# Redesigning a Minibinder for Acetoacetate Decarboxylase, One Substitution at a Time

The target is acetoacetate decarboxylase (ADC) from *Pseudomonas*, and the binder is a 72-residue minibinder.

Target sequence: MSTSGDESSGPDTLAAPGPPVDDVPPSGQVPASILLNGGQTRIPRWPIYADSPGKVDRLLVYWRRGTTTDTVYDQNKQGPILETEFVIPLPASLWAGDGVAYLSYKVIPIAPPGNGFTTNDTVLYIDHSVVPLPELLGVSFLYTTLMNYLNCGTLPPIWDGVFIKIPYQGFREGDECVLTWRAYTSLTPAPQNYIDGTEGVFTHQLSRAEAENPEGFIMPPIPFATYIEPLLFGCGSAQYKIRRRPGGFIGESELRWVKVDRYLPGTAEPCGP

Starting binder sequence: NLENFNEFDLGSAKRFIEQLRELGLTEIAKKLEKKVKKLEKQGKDPDKKVISEFMSAYEKADEKLEKKLKKK

Every structure and outcome below is computed, not measured: each design is judged on a model of the complex and on how well its interface scores.

## Q19L

Introduced into the starting design, the first incumbent, Q19L produces a large predicted loss in binding to the target. Position 19 is on the binder's first helix. There, the glutamine side chain hydrogen-bonds to the backbone of the target's Thr185 and Leu187 and also rests against Leu187. With leucine, the model no longer settles on a trustworthy placement at this position. Leucine could still offer a greasy surface to Leu187, but it cannot hydrogen-bond to the exposed backbone, which probably explains the loss. The incumbent stays, with Gln19 in place.

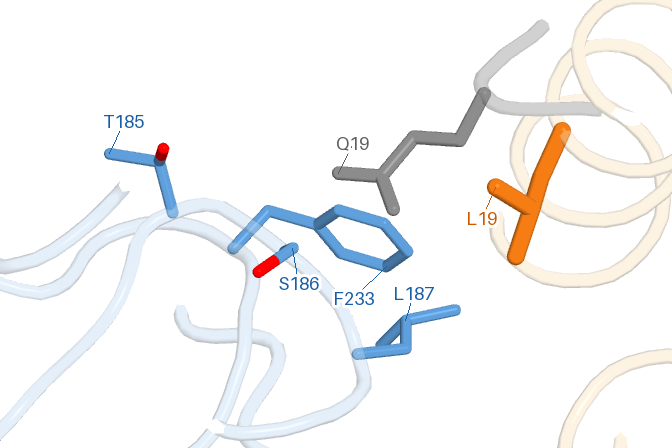
Q19L near the target's Thr185, Ser186, Leu187 and Phe233, with the old side chain in gray, the new one in orange and the target in blue, the variant laid onto the earlier design's pose. Each close-up shows one of several predicted models, with close polar atoms joined by dashes; only those that persist from model to model count as bonds in the text.

## S12D

The model flags S12D as probably much looser than the incumbent. Ser12 is also on helix 1, where it sits against the target's Tyr149 and Asp261 and hydrogen-bonds to Asp261. Aspartate in its place gives no reliable contacts to read. The likely problem is charge: the substitution sets a second negative group beside the target's Asp261, where a small neutral side chain had been making a hydrogen bond. The serine is kept.

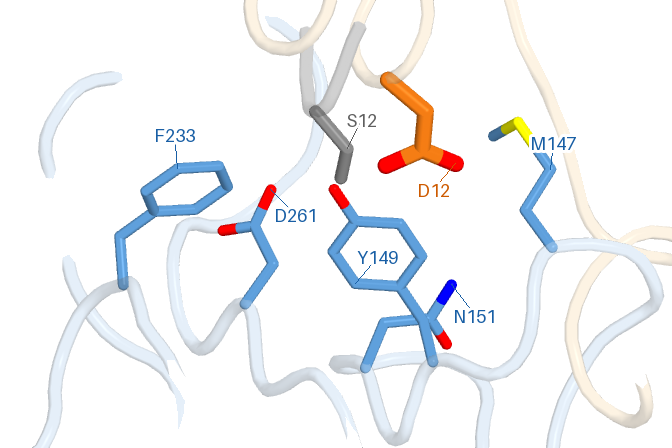
S12D beside the target's Met147, Tyr149, Asn151, Phe233 and Asp261, the variant laid onto the earlier design's pose.

## D9N/R15K

Seemingly, the affinity of the D9N/R15K variant for the target is much lower than the incumbent's, according to the prediction. Asp9 lies in the loop before helix 1, with its negative charge near that of the target's Asp261. Arg15, on the helix, forms a salt bridge with the same Asp261 and lies against Phe233 and Tyr263. After the double substitution, neither position has a dependable modelled contact.

D9N removes a negative charge from an acidic neighborhood, which might have been expected to help. R15K keeps the positive charge but changes the shape of the group that carries it. Because the two were made together, the loss cannot be assigned to either. Both original residues remain.

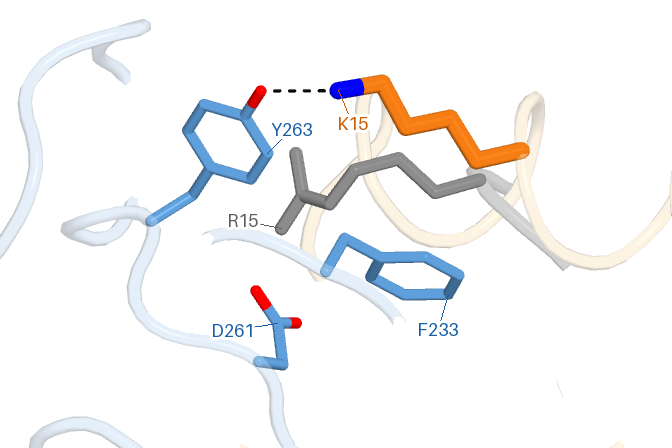
R15K, from the D9N/R15K design, with the target's Phe233, Asp261 and Tyr263.

## F5Y/N6Y

Introduced into the incumbent, F5Y/N6Y produces a large predicted gain in binding to the target. Both positions are in the binder's leading loop, and neither Phe5 nor Asn6 had a steady contact with the target beforehand.

Now Tyr5 rests against the target's Thr154, and Tyr6 does much more. It lies against Asn151, Cys152, Gly153 and Pro265, its side chain hydrogen-bonds to the backbone of Cys152, and its own backbone hydrogen-bonds to Asn151. Nearby, the side chain of the binder's Glu7 gains hydrogen bonds to the backbone of Leu146 and Met147, and Asp9 comes to rest on Pro265.

A tyrosine offers both an aromatic face and a polar hydroxyl, which plausibly suits this mixed surface. Tyr6 has more of the new contacts, but the design does not separate its effect from that of Tyr5. Both tyrosines are carried forward in the new incumbent.

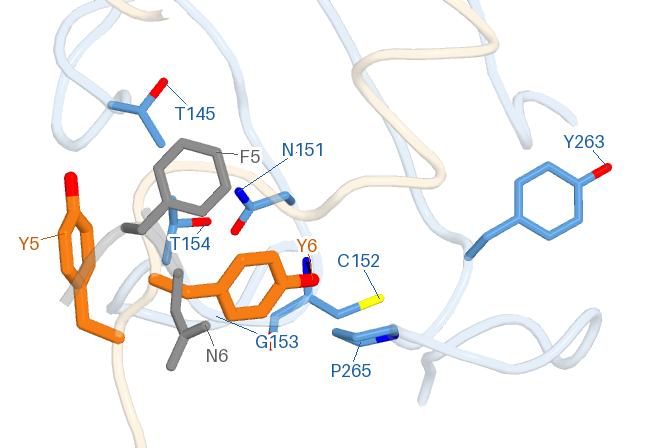
F5Y/N6Y near the target's Thr145, Asn151, Cys152, Gly153, Thr154, Tyr263 and Pro265.

## S12I/R15M

The model flags S12I/R15M as probably much looser than the incumbent. In the incumbent, Ser12 makes only light contact with the target's Tyr149, Phe233 and Asp261, while Arg15 keeps its salt bridge to Asp261 and its place against Phe233 and Tyr263. With isoleucine and methionine, the model offers no believable contacts at either site.

Both new side chains are greasy, and neither can answer the charge on Asp261, so an unpaired acid is a reasonable explanation. The pair does not show which substitution costs more. Ser12 and Arg15 stay.

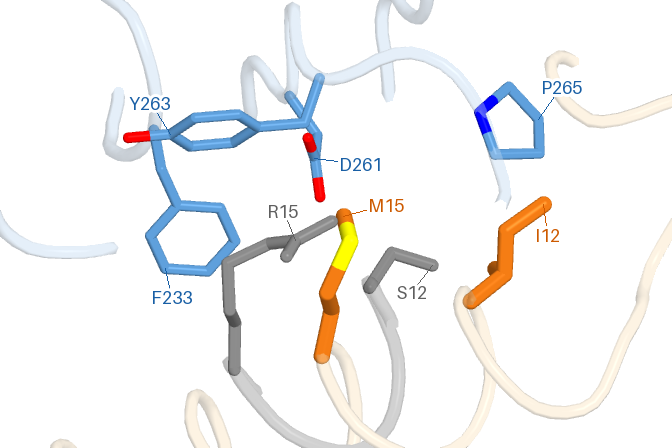
S12I/R15M with the target's Phe233, Asp261, Tyr263 and Pro265, the variant laid onto the earlier design's pose.

## Q19S

Seemingly, the Q19S variant's affinity for the target is lower than the incumbent's, again as a prediction. Gln19 on helix 1 currently lies against the target's Ser186, Leu187 and Phe233 and hydrogen-bonds to the backbone of Leu187. Ser19 keeps only the contact with Leu187.

The binder also shifts in the model. Tyr6, in the distant loop, loses its contact with Cys152 and both hydrogen bonds, the one from its side chain to the Cys152 backbone and the one from its own backbone to Asn151. Serine is polar like glutamine but much shorter, so it probably cannot reach the same partners. Glutamine is retained.

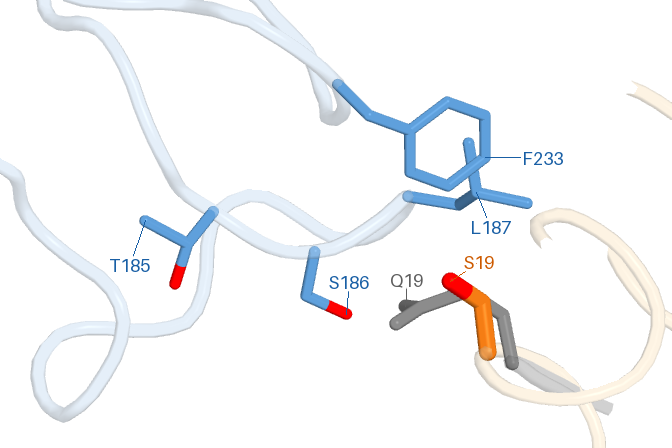
Q19S beside the target's Thr185, Ser186, Leu187 and Phe233.

## N4A

Introduced into the incumbent, N4A produces a predicted loss in binding to the target. Asn4, in the leading loop, only grazes the target's Gly153, and Ala4 has no steady contact at all.

The larger changes are elsewhere, because the modelled pose moves. Ser12 gains contact with Tyr149, the Gln19 side chain gains a hydrogen bond to the backbone of Thr185, and Glu66 comes to lie on Trp257. Against that, Tyr6 loses its contact with Asn151 and its hydrogen bond to the Cys152 backbone, and Glu7 loses its hydrogen bond to the Leu146 backbone. Weaker anchoring of the loop may outweigh the gains, though such a mixed set of contacts does not settle it. Asn4 stays.

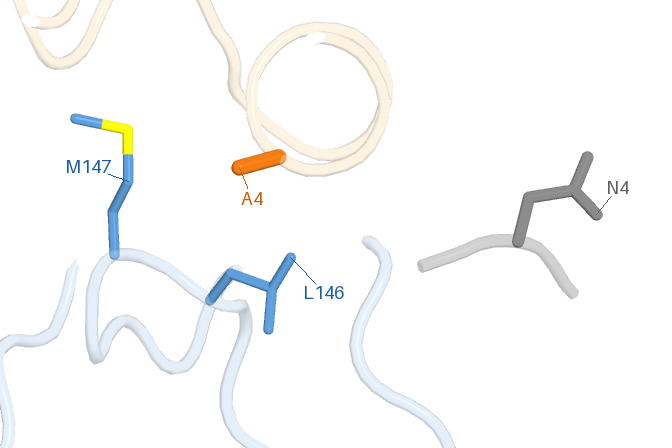
N4A near the target's Leu146 and Met147, with the old binder laid onto the new pose.

## L2F

The model flags L2F as probably indistinguishable from the incumbent. Leu2 is close to the start of the chain, in the loop, where it has only a glancing contact with the target's Cys152 and Cys271. Phe2 has no steady contact. The extra aromatic bulk seems to find no surface to use, and the little that leucine was contributing is not missed. With nothing gained, the incumbent keeps Leu2.

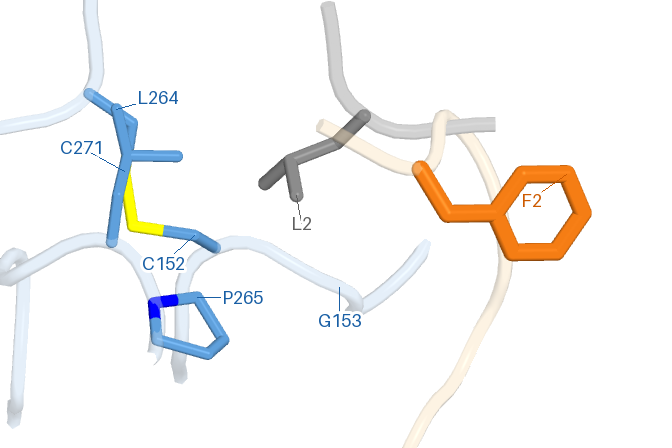
L2F with the target's Cys152, Gly153, Leu264, Pro265 and Cys271.

## Y6F/L69I

Seemingly, the Y6F/L69I variant has a lower affinity for the target than the incumbent, by prediction. This design changes the two ends of the interface at once. In the loop, Tyr6 lies against Asn151, Cys152, Gly153 and Pro265 and takes part in hydrogen bonds to Asn151 and Cys152. Phe6 holds none of these steadily. On helix 3, Leu69 sits against Thr188 and Trp257, whereas Ile69 makes only faint contact with Thr188 and Ala190.

Glu66 gains contact with Trp257, while Glu7 loses its hydrogen bond to the Met147 backbone. Phenylalanine differs from tyrosine only by the missing hydroxyl, so that polar group may matter here, but L69I could account for part of the loss. Neither substitution is kept.

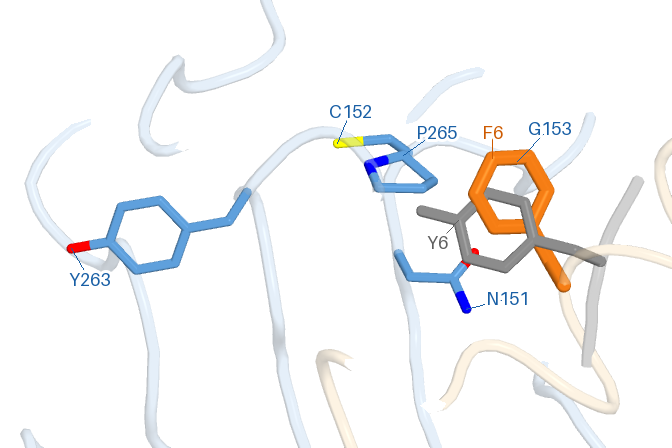
Y6F, from the Y6F/L69I design, with the target's Asn151, Cys152, Gly153, Tyr263 and Pro265.

## L65V

Introduced into the incumbent, L65V produces a predicted gain in binding to the target. Leu65 is on helix 3, against the target's Leu187 and Thr188. The smaller Val65 keeps Thr188, gives up Leu187 and meets Trp257 instead.

Around it, Gln19 gains a hydrogen bond to Ser186 and Tyr58 gains contact with Lys259. Glu7 loses its hydrogen bond to the Met147 backbone, and Leu69 loses Thr188. A slimmer side chain may let the helix sit better here, but with contacts both won and lost, they do not clearly explain the improvement. Val65 joins the incumbent.

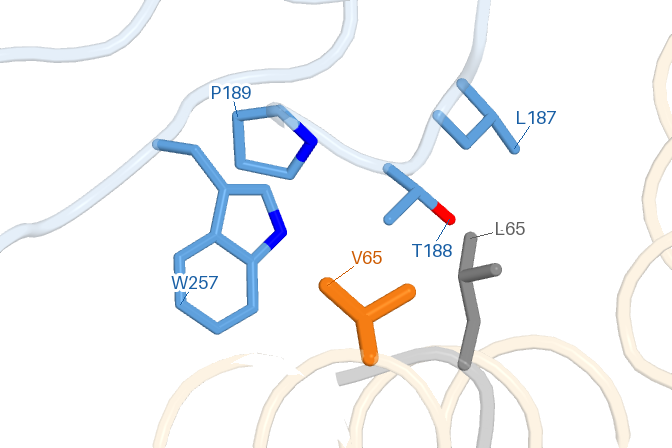
L65V beside the target's Leu187, Thr188, Pro189 and Trp257, with the old binder laid onto the new pose.

## A13L

The model flags A13L as probably tighter than the incumbent. Position 13 is on helix 1, and neither alanine nor leucine has a steady contact with the target there. The visible changes are at Glu7 in the loop, which now hydrogen-bonds to Thr145 and to the backbone of Met147 and also lies against Met147.

Any benefit must therefore be indirect. The larger greasy side chain may steady the binder itself, but the interface contacts cannot confirm that. Leu13 is carried forward.

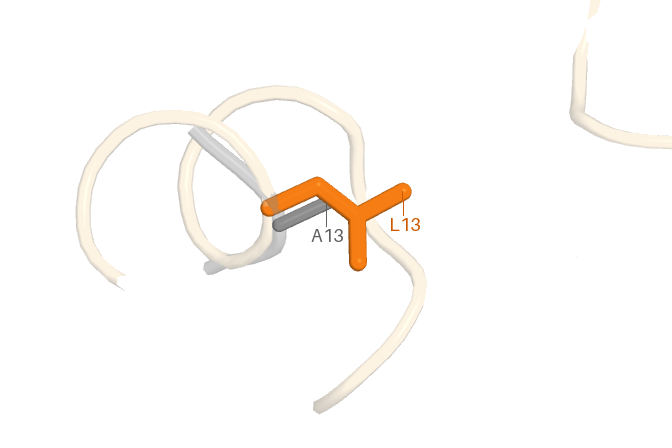
A13L on the binder's first helix, where no target residue is close enough to be drawn.

## E7K

Seemingly, the E7K variant's affinity for the target is much lower than the incumbent's, as predicted. Glu7 in the loop hydrogen-bonds to the target's Thr145 and to the backbone of Met147, and lies against Thr145, Met147 and Tyr149. Lys7 loses all of this and has only slight contact with Asn151 and Gly153.

Its neighbor suffers too, as Tyr6 comes away from Cys152, Gly153 and Pro265. The substitution reverses the charge, and lysine evidently does not replace glutamate's hydrogen bonds in the model. Glu7 stays.

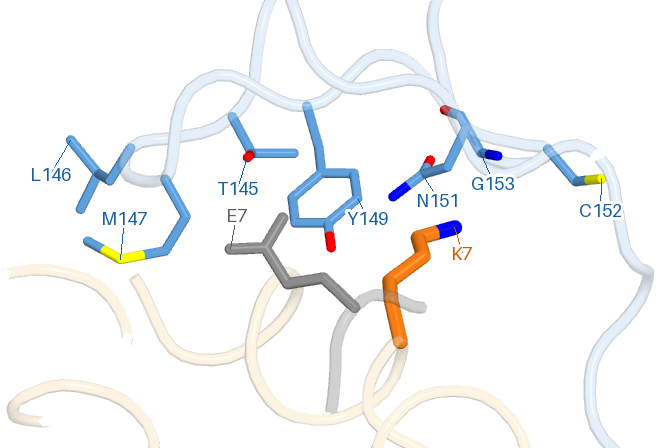
E7K near the target's Thr145, Leu146, Met147, Tyr149, Asn151, Cys152 and Gly153.

## R15W

Introduced into the incumbent, R15W produces a large predicted loss in binding to the target. This time, position 15 is changed alone. Arg15 has its salt bridge with the target's Asp261 and its contacts with Phe233 and Tyr263. For Trp15, the model gives no arrangement worth trusting.

Tryptophan might seem a natural companion for two aromatic residues, but it has no positive charge to pair with Asp261. That missing charge is the simplest explanation. Arginine remains.

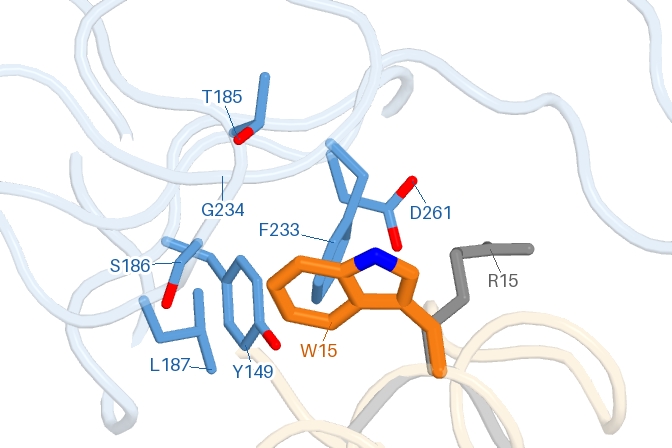
R15W with the target's Tyr149, Thr185, Ser186, Leu187, Phe233, Gly234 and Asp261, the variant laid onto the earlier design's pose.

## E66Y

The model flags E66Y as probably much looser than the incumbent. Glu66, on helix 3, forms a salt bridge with the target's Arg256. Tyr66 shows no dependable contact in its place. Tyrosine is polar at its tip but not negatively charged, so the likely cost is the lost partner for Arg256. The glutamate is kept.

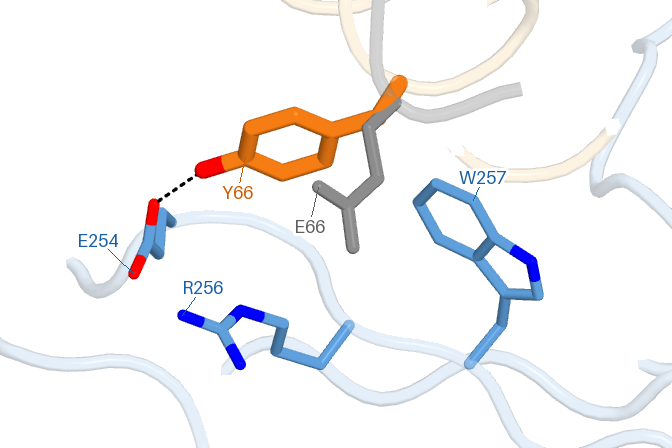
E66Y beside the target's Glu254, Arg256 and Trp257.

## E66L

Seemingly, the E66L variant's affinity for the target is also much lower than the incumbent's, in the model's estimate. Unlike Tyr66, Leu66 does find a readable contact, against the target's Trp257. However, the salt bridge from Glu66 to Arg256 is gone, and the binder's Asp62 loses its own contact with Trp257. A greasy contact with the tryptophan apparently does not make up for the missing negative charge. Glu66 stays once more.

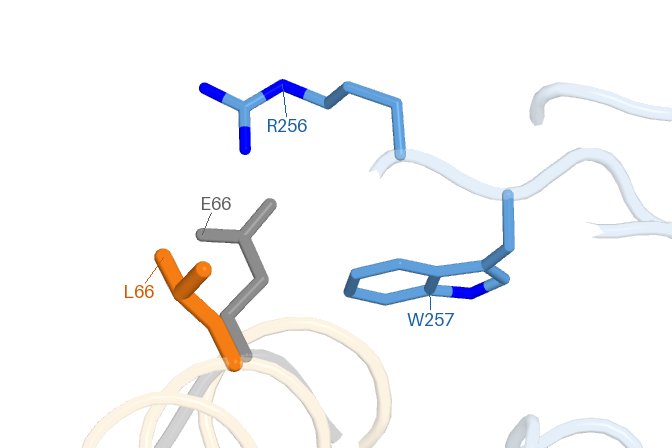
E66L with the target's Arg256 and Trp257.

## V65F

Introduced into the incumbent, V65F produces a predicted loss in binding to the target. Val65 on helix 3 lies against the target's Thr188 and Trp257. Phe65 keeps both and adds Pro189 and Ala190, so it touches more of the target than valine does.

Its neighbors pay for it: Asp62 loses Trp257, and Leu69 loses Pro189. The bulkier ring probably crowds side chains that were already well placed. Valine is retained.

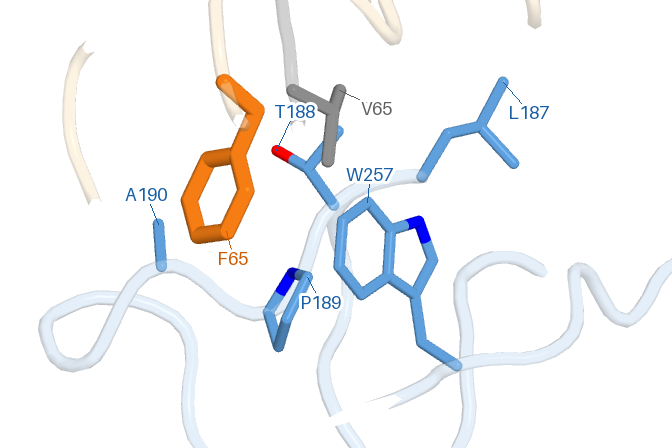
V65F near the target's Leu187, Thr188, Pro189, Ala190 and Trp257.

## The final design

The best design overall is the incumbent left by A13L. It carries F5Y/N6Y/L65V/A13L and is predicted to bind far better than the starting design.

Final binder sequence: NLENYYEFDLGSLKRFIEQLRELGLTEIAKKLEKKVKKLEKQGKDPDKKVISEFMSAYEKADEKVEKKLKKK

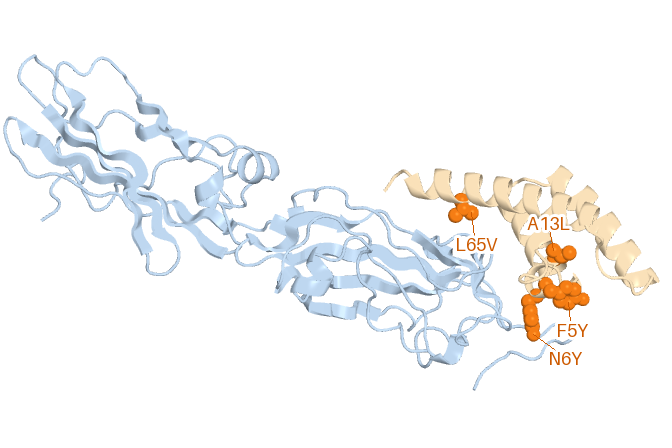
The whole final complex, with the target in pale blue, the binder in pale orange and the side chains that differ from the start shown as orange spheres.

## What this target wants from a binder

The predictions favor a binder that matches the target's charges first and fills its greasy patches second. On helix 1, position 15 wants arginine, facing Asp261, Phe233 and Tyr263. Tryptophan alone was much worse, and lysine and methionine each failed alongside another substitution. Position 12 favors a small, neutral serine near Asp261: aspartate was much worse, while isoleucine was tested only together with R15M. Position 19 wants glutamine, long enough and polar enough to serve the stretch from Ser186 to Leu187. Serine was worse and leucine much worse.

In the loop, position 6 favors tyrosine against Asn151, Cys152, Gly153 and Pro265, although its arrival was paired with F5Y and its replacement by phenylalanine with L69I. Position 7 wants glutamate for Thr145 and Met147, not lysine. Asn4 is also worth keeping, despite its modest contacts.

On helix 3, position 66 wants a negative charge for Arg256, since both tyrosine and leucine were much worse. Position 65 favors valine over the larger leucine and phenylalanine. Asp62, which forms a salt bridge with Lys259, and Tyr58, which hydrogen-bonds to Tyr149, look useful in the final model but were never varied.

The main things to avoid are giving up a charge that pairs with the target, adding negative charge beside Asp261, and assuming that more contact means better predicted binding. A13L adds a caution of its own: a substitution can improve the prediction without touching the target at all.